The target was a protein from Oxalobacter that contains a pyridoxamine 5'-phosphate oxidase N-terminal domain, and the sequence used may cover only one domain of it.

Target sequence: MKKAFHFLEGHEDMAFATCDREHHPKVRVLQLMKTEGHTLYFAVSPLSETYAQLQDNDRAEALAWEGDVSVRVAGKVHFDVPDETCREIYQNSQLLQRLYTHYKELAYLRFVAEKLDYYDLSVNPPVQDVYAFDKEDLPIAPDPSELEHRK

Starting 70-residue minibinder: MKKLKLKLEVSSIDINKDYKKYFVVIKDISDKNDGKSLAFARLIPNKYSKKEVLKIIEEYAQEDMEEYLQ

Backbone model:
């Protein structure tokens, strides 16, 4: 697990996937604000399509990637970040301060991981580390053909 | 930190001649009731002996469960 969260701390621009009311996938870039345990923090405008979609469906997936290494996180979103933490996130972010003049202009969220995948396809055998939190079994493994591309 | 008492359930599938995918379910049994669980999967090369694989899995299980529970 440490390798995955270390990678995320160095690759803060994540593809963040949501689902609309018609069950269509939607994706955009969100910057990872911080991590705490297996929780990822983000900030979005409450006027955004992302916010509206997460109010309707709290499930999401996020992906960070560089070359042959990637981390994918699946889980649930909660809009319950304490005010002190919201202020801290805003104060530590040059991006948010550049785009918003006040920390209350944003909705802050916790993305609680239910599953985490770490891939490194540059080596043989490929690294494929999968974690399911608070589970007694794992989901079916990813498509084996992805692992064979690196033979 | 004090080592956790863990129950491990290990299974594997063959992927090719060079490695297997191992599935491990880790349950914290330190208190015997409603302990947290963690499942993971990893690719481990076939060059490791059964004893070496079990040692690798036990070390990962302890580390990963400690990180999850902190």
């Amino acid at each position: 697990m440490k390798k995955a969260f270390h990678f995320l701390e160095g690759h803060e621009d994540m593809a963040f996937a949501t689902c609309d009311r018609e069950h269509h996938p939607k994706v955009r870039v969100l910057q990872l604000m911080k991590t705490e345990g297996h929780t990822l923090y983000f900030a979005v405008s409450p006027l955004s399509e992302t916010y509206a979609q997460l109010q309707d469906n709290d499930r999401a997936e996020a992906l960070a990637w560089e070359g042959d290494v990637s981390v994918r996180v699946a889980g649930k979103v909660h809009f319950d970040v304490p005010d002190e933490t919201c202020r801290e996130i805003y104060q530590n972010s040059q991006l948010l301060q550049r785009l918003y003049t006040h920390y209350k202009e944003l909705a802050y969220l916790r993305f609680v991981a239910e599953k985490l995948d770490y891939y490194d396809l540059s080596v043989n055998p490929p690294v494929q580390d999968v974690y399911a939190f608070d589970k007694e079994d794992l989901p079916i493994a990813p498509d084996p053909s992805e692992l064979e591309h690196r033979k | 930190m004090k080592k956790l008492k863990l129950k491990l359930e290990v299974s594997s599938i063959d992927i090719n001649k060079d490695y297997k995918k191992y599935f491990v379910v880790i349950k914290d049994i330190s208190d015997k009731n409603d302990g947290k669980s963690l499942a993971f999967a990893r690719l481990i090369p076939n060059k490791y002996s059964k004893k070496e694989v079990l040692k690798i899995i036990e070390e990962y299980a302890q580390e990963d469960m400690e990180e999850y529970l902190q």

The target site centered on the strand from Q128 to F133, with its flanking loops, H38 and the N-terminus nearby. The binder's third strand paired with that strand, while its second strand and its helix added side-chain contacts. All structures and binding outcomes were computed, and none was measured. Every substitution was made in the binder, starting from the parent sequence, meaning the best design up to that round.

## Round 1: K27Y/Y68I

Relative to the starting design, K27Y/Y68I was predicted to disfavor complex formation. Binder K27 had formed a salt bridge with target E136, while Y68 lay against target H38 and F133 and hydrogen-bonded to the D134 backbone. The variant could not be placed reliably, perhaps because it gave up the charge, the ring or both. It was dropped.

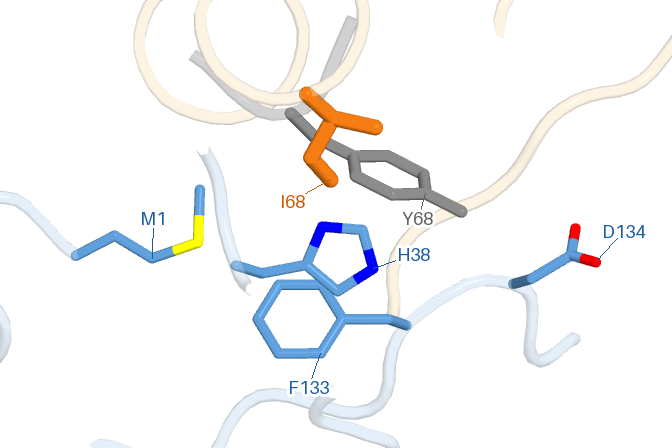
Y68I near target H38, F133 and D134, with the variant overlaid on the earlier pose (old side chain gray, new orange, target residues blue). Only one of the repeated predictions is pictured each time, with dashes for its possible hydrogen bonds; only those that persist from model to model count as bonds in the text.

## Round 2: K21R/L43H

With K21R/L43H introduced, predicted binding improved greatly. On the second strand, K21 had hydrogen-bonded to target Q128; arginine bonded to its backbone and rested against it. On the third strand, leucine's nonpolar contact with target P126 gave way to a histidine hydrogen bond to that backbone, plus packing against P125. Polar groups reaching the target's main chain may explain the gain, though neither substitution was tested alone. Both were carried forward.

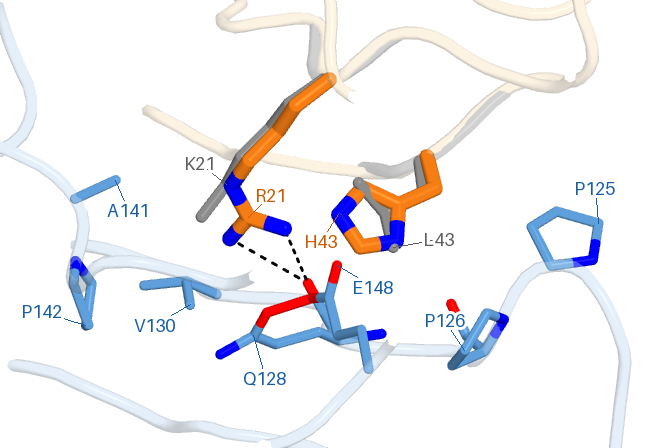
K21R/L43H with target P125, P126 and Q128.

## Round 3: R42T

R42T was a predicted improvement for binding. On the pairing strand, arginine had formed a salt bridge with target D129 and a hydrogen bond to Y131, whereas threonine only hydrogen-bonded to D129. The contacts did not explain the gain, although threonine's preference for strands may have helped. R42T joined the parent sequence.

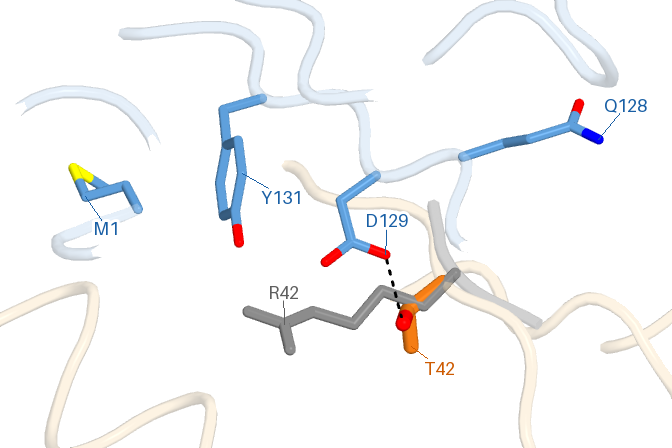
R42T beside target D129 and Y131.

## Round 4: R21Y/E63L

R21Y/E63L likely made a looser binder, according to the prediction. Tyrosine kept the bond to the target Q128 backbone and added packing on Q128 and P142. In the helix, E63 had only grazed target K2, and leucine made no lasting contact. Binder L38 and D64 stopped packing against target M1, which may have outweighed the additions. Neither substitution was kept.

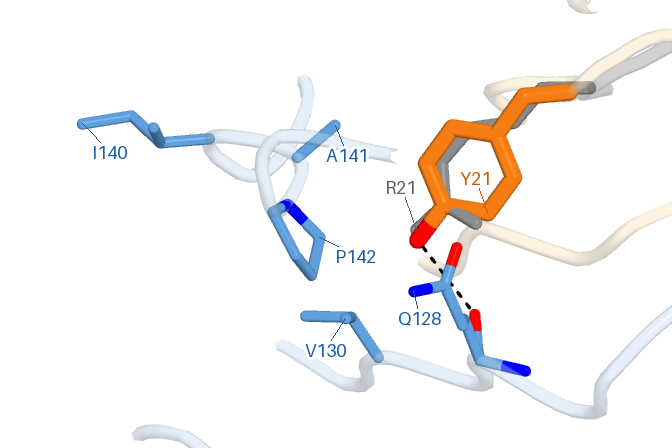
R21Y near target Q128 and P142.

## Round 5: R21G/E63D

Relative to the parent sequence, R21G/E63D seemed in the model to strongly disfavor complex formation. No dependable pose emerged. Glycine removed the side chain that had reached target Q128 and tends to destabilize strands, making it a likelier cause than shortening the peripheral E63. The pair was discarded.

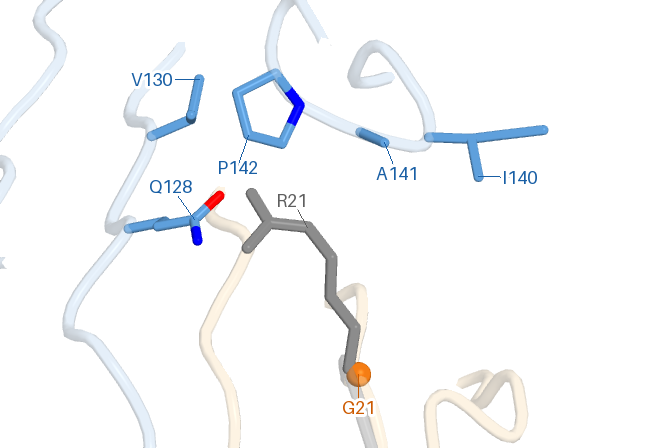
R21G near target Q128 and V130, with the variant overlaid on the earlier pose.

## Round 6: A41I

When A41I was introduced, computed binding weakened sharply. Binder A41 had paired backbone to backbone with target V130, and the variant had no trustworthy placement. A bulky, branched side chain probably kept the strands from closing together. Alanine stayed.

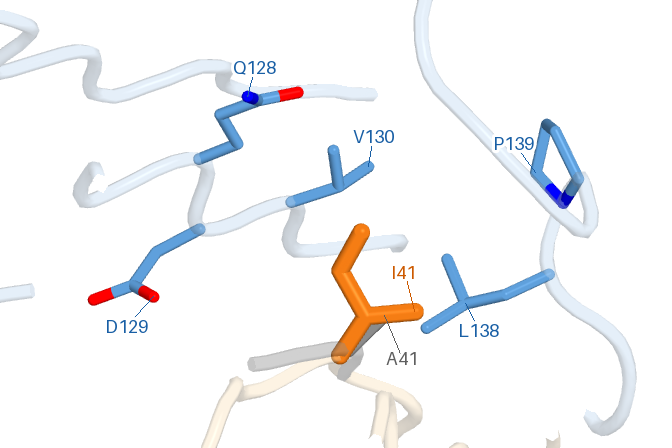
A41I near target V130 and L138, with the variant overlaid on the earlier pose.

## Round 7: F23L/D64N

F23L/D64N was modelled as an improvement for binding. On the second strand, F23 had by then packed only on target I140. Leucine reached both L138 and I140, and binder I13 and R21 also settled against I140, suggesting a better-fitting nonpolar cluster. In the helix, N64 kept aspartate's bond to the target M1 backbone and its contact with Y131, but no longer packed on M1. The pair was adopted, with the credit undivided.

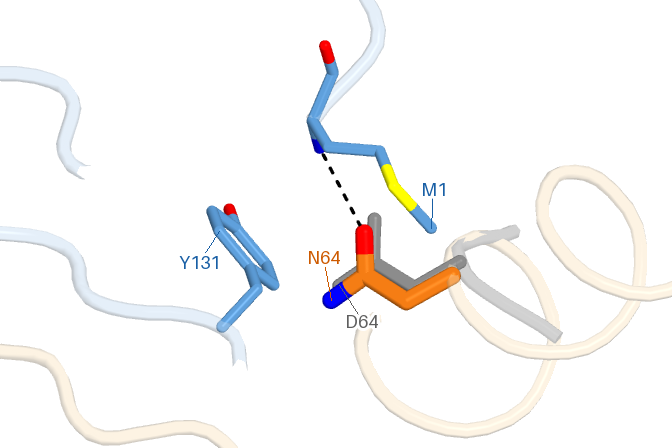
D64N with target M1 and Y131.

## Round 8: Y60W

Y60W was predicted to make a much looser binder than the parent sequence. Neither ring at this helix position held a steady contact with the target, but binder N64 lost its hold on target M1 and Y131. The larger indole may have disturbed the neighboring packing. The parent sequence was unchanged.

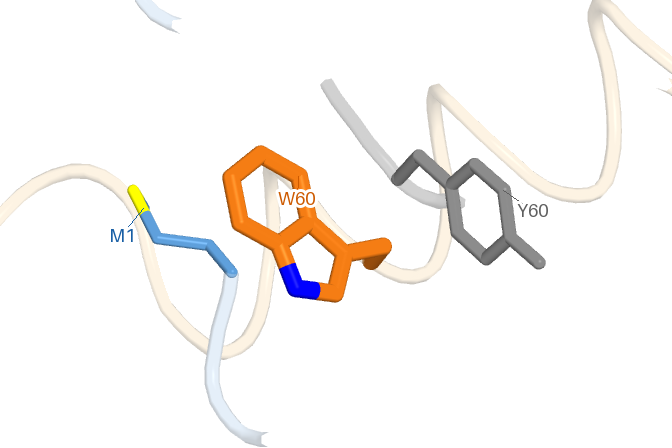
Y60W near target M1, with the old binder overlaid on the new pose.

## Round 9: T42W/E67Y

T42W/E67Y appeared by computation to strongly disfavor complex formation. Binder T42 had hydrogen-bonded to target D129, and E67 in the helix had lain against target M1 and K2, bonding to the K2 backbone. The variant's position was uncertain, and either bulky ring could have disrupted these polar contacts. Both were rejected.

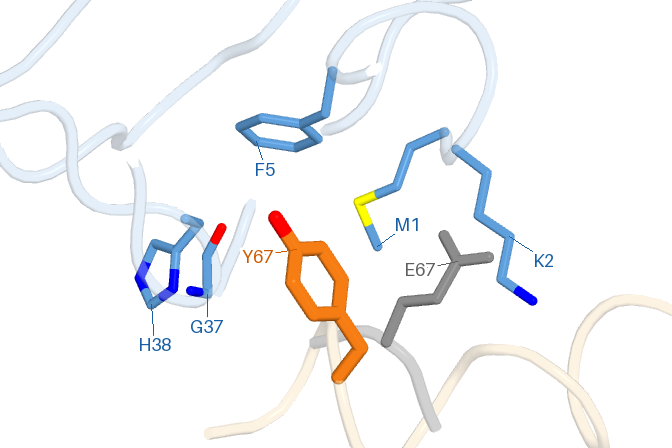
E67Y near target M1 and K2, with the variant overlaid on the earlier pose.

## Round 10: Y22R/E67R

With Y22R/E67R in the binder, predicted binding fell steeply. Y22 had just brushed target I140, and arginine there made no stable contact. R67 left target K2, reaching F5 and hydrogen-bonding to T35 and the G37 backbone. The pose shifted, pulling binder I13 off target I140 and Y19 off P126. Charge reversal beside the target's positive N-terminus may have driven the move. The variant was set aside.

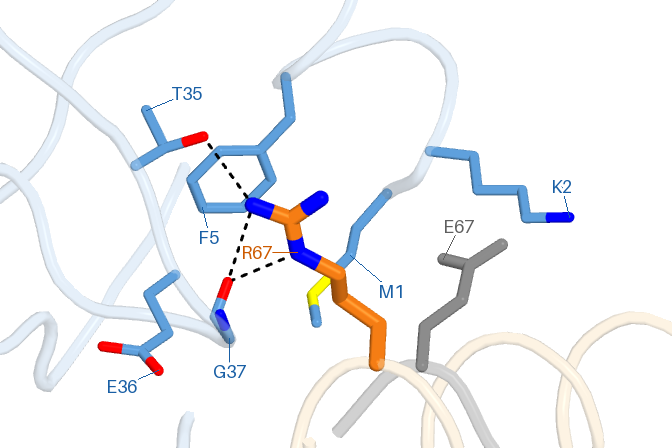
E67R among target M1, K2, F5, T35 and G37.

## Round 11: F40T/Y60W

F40T/Y60W was an expected improvement for binding. On the pairing strand, threonine packed on target Y131 as phenylalanine had. W60 now lay against target D129 and Y131, where tyrosine had held no contact, and binder A39 gained a backbone bond to target K135. Since Y60W alone had fared badly, the smaller residue at 40 plausibly made room for the indole, although F40T was never tried alone. Both entered the parent sequence.

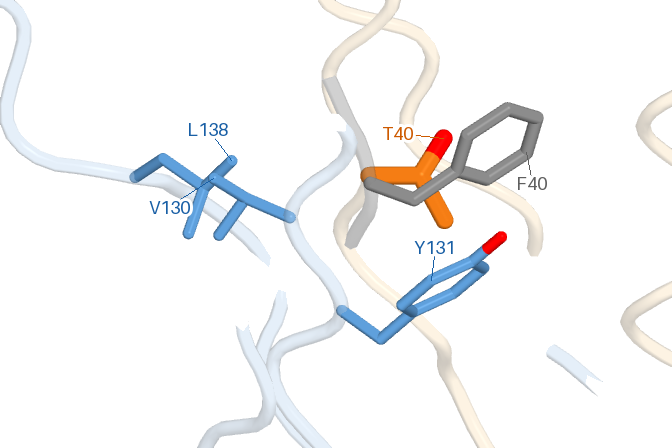
F40T beside target V130 and Y131.

## Round 12: L38V

L38V likely made a far looser binder, by prediction. Valine still touched target F133, but neighboring binder A39 lost its backbone bond to target K135, and E67 stopped packing on target M1. Leucine's extra reach may have helped seat this end of the strand. It was retained.

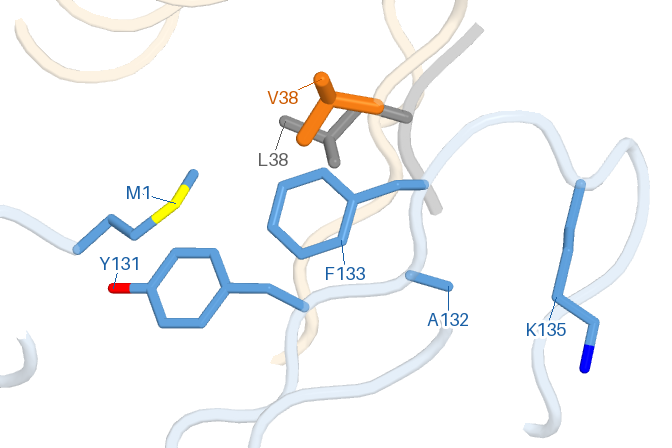
L38V near target F133 and K135.

## Round 13: I13F/R21T

Relative to the parent sequence, I13F/R21T was computed to strongly disfavor complex formation. I13, on the first strand, had rested on target I140, and R21 had bonded to the target Q128 backbone. No convincing arrangement was found. The ring may have crowded I140, or threonine may have been too short to reach Q128. Neither was carried forward.

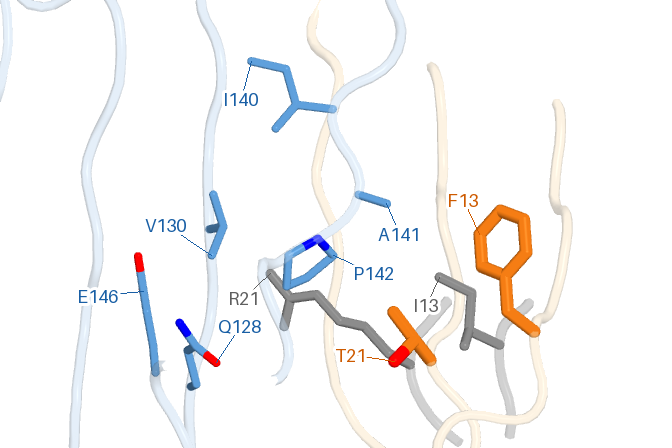
I13F/R21T with target Q128 and I140.

## Round 14: L38Y

Once L38Y was introduced, modelled binding weakened greatly. Leucine had packed on target F133, while the tyrosine variant lacked a reliable pose. Together with L38V, this suggested a space fitted to leucine, which valine underfilled and tyrosine overfilled. L38 stayed.

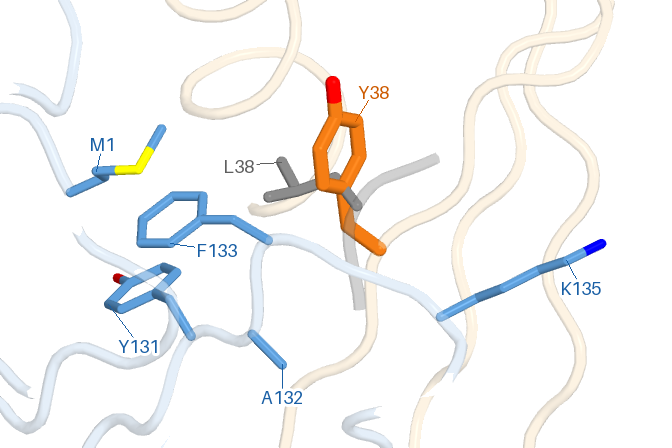
L38Y near target Y131 and F133.

## Round 15: L23T/T40I

L23T/T40I was a large predicted setback for binding. Smaller and more polar than leucine, T23 scarcely reached target L138 and I140. I40 still packed on target Y131, but binder W60 left target D129 and A39 lost its bond to target K135. Either substitution could have been responsible, and both were dropped.

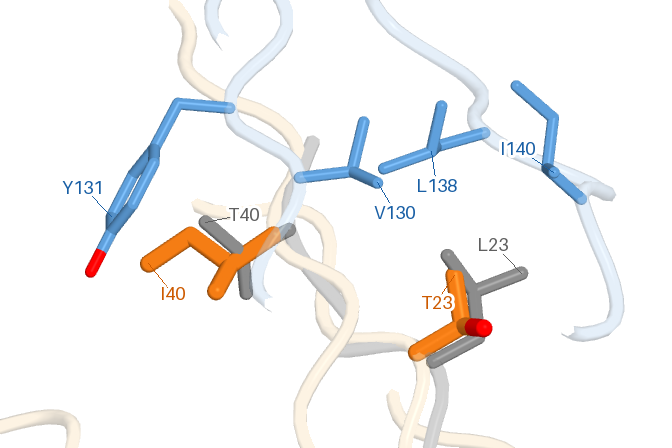
L23T/T40I with target Y131, L138 and I140.

## Round 16: A41V/T42K

A41V/T42K was expected to make a much looser binder. These adjacent residues had held the target V130 backbone and D129, and the variant could not be positioned with confidence. Valine may have crowded the strand pairing, as inferred for isoleucine, while lysine's separate effect remained unknown. The parent sequence stood.

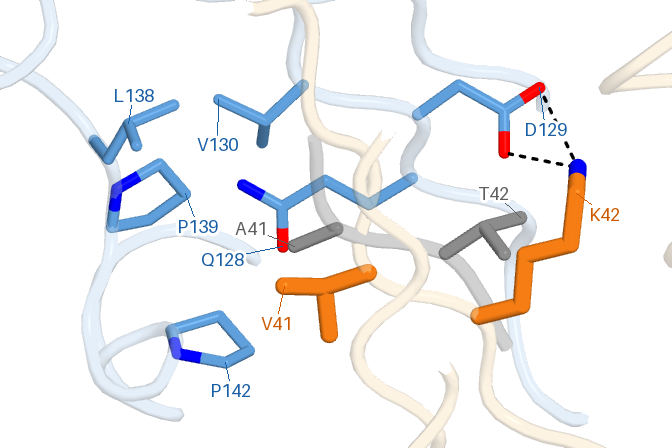
A41V/T42K near target D129 and V130.

## Round 17: I15Y/W60Y

In the prediction, I15Y/W60Y strongly disfavored complex formation. Binder I15 had no consistent target contact, whereas W60 had covered target D129 and Y131. No credible pose resulted. Tyrosine may have been too small beside T40, though an effect of I15Y could not be excluded. Both were discarded.

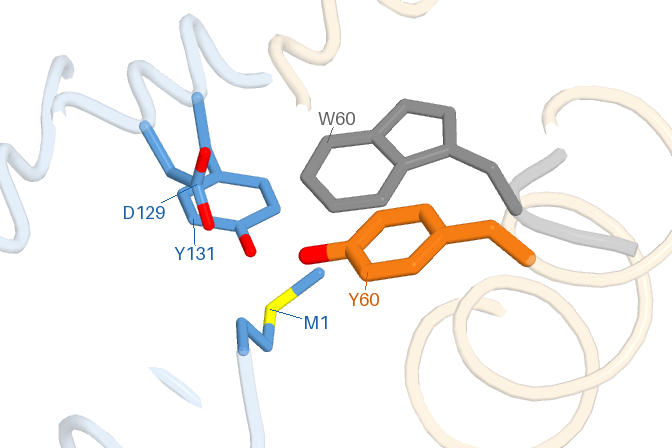
W60Y near target D129 and Y131, with the variant overlaid on the earlier pose.

## Round 18: Y19N

With Y19N introduced, predicted binding dropped sharply. On the second strand, tyrosine had lain against target P125 and P126, and the variant's placement was unreliable. Aromatic rings stack well on proline, a surface that small, polar asparagine probably could not cover. Y19 was kept.

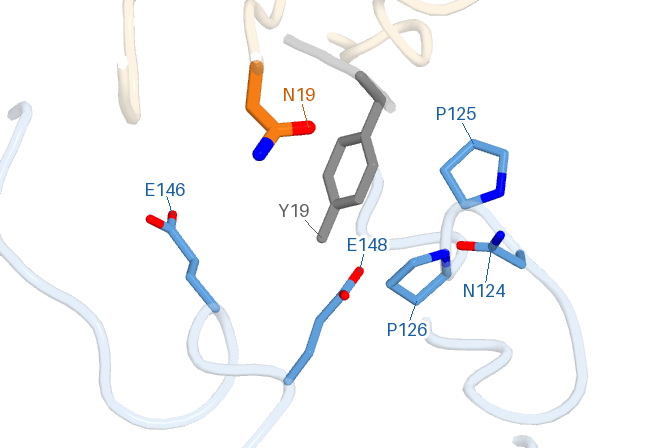
Y19N near target P125 and P126, with the variant overlaid on the earlier pose.

## Round 19: T40A/Y68L

T40A/Y68L was computed to be a major setback for binding. A40 still touched target Y131, but binder W60 lost target D129 and A39 lost target K135. L68 kept none of tyrosine's contacts with target H38, F133 and D134, probably for lack of the ring and hydroxyl. The two effects could not be separated, and neither substitution was adopted.

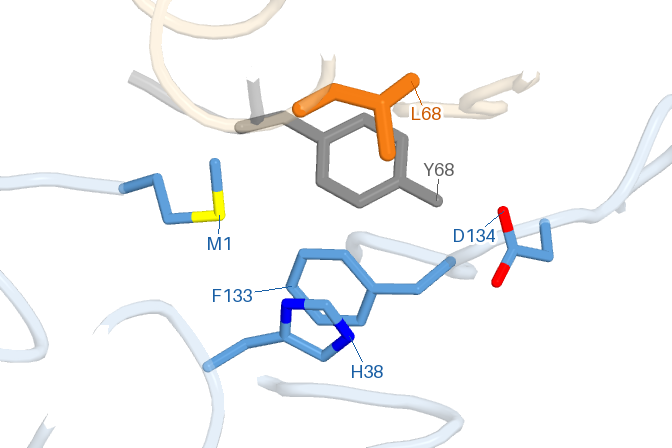
Y68L near target H38, F133 and D134.

## What the predictions favored

The best design came from round 11 and carried K21R/F23L/F40T/R42T/L43H/Y60W/D64N. It was predicted to bind far better than the start, with a confidently modelled interface.

Final sequence: MKKLKLKLEVSSIDINKDYKRYLVVIKDISDKNDGKSLATATHIPNKYSKKEVLKIIEEWAQENMEEYLQ

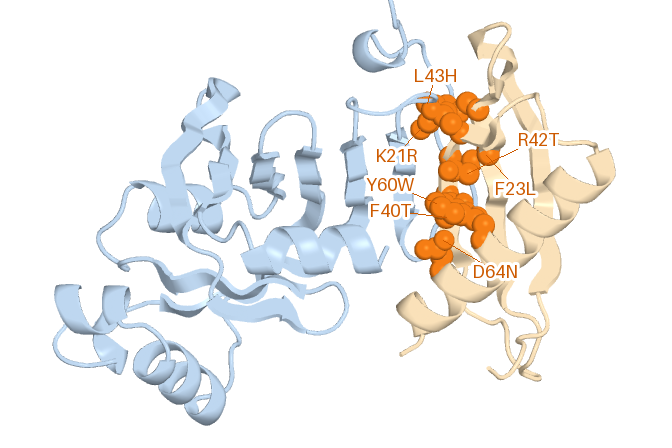
The final complex, with the target pale blue, the binder pale orange and side chains differing from the start as orange spheres.

The predictions favored backbone pairing of binder S37, A39 and A41 with the target stretch from V130 to K135. Along this binder strand, they preferred leucine at 38 against target F133, a small alanine at 41, and threonine at 42 bonding to target D129. Tryptophan at 60 was favored over target Y131 with threonine at 40, but not with phenylalanine there.

Around that core, single substitutions supported an aromatic ring at binder 19 on the target prolines. Paired substitutions, and thus weaker evidence, supported arginine at 21 and histidine at 43 reaching the target backbone, and aliphatic I13 and L23 on the target L138/I140 patch. They also supported polar N64 and acidic E67 at the target's N-terminus, and Y68 against target H38 and F133. The changes to avoid, by prediction, were added bulk at binder 41, a smaller or larger residue at 38, loss of the ring at 19 and, less certainly, short side chains at 21, positive charge at 67 or loss of the ring at 68.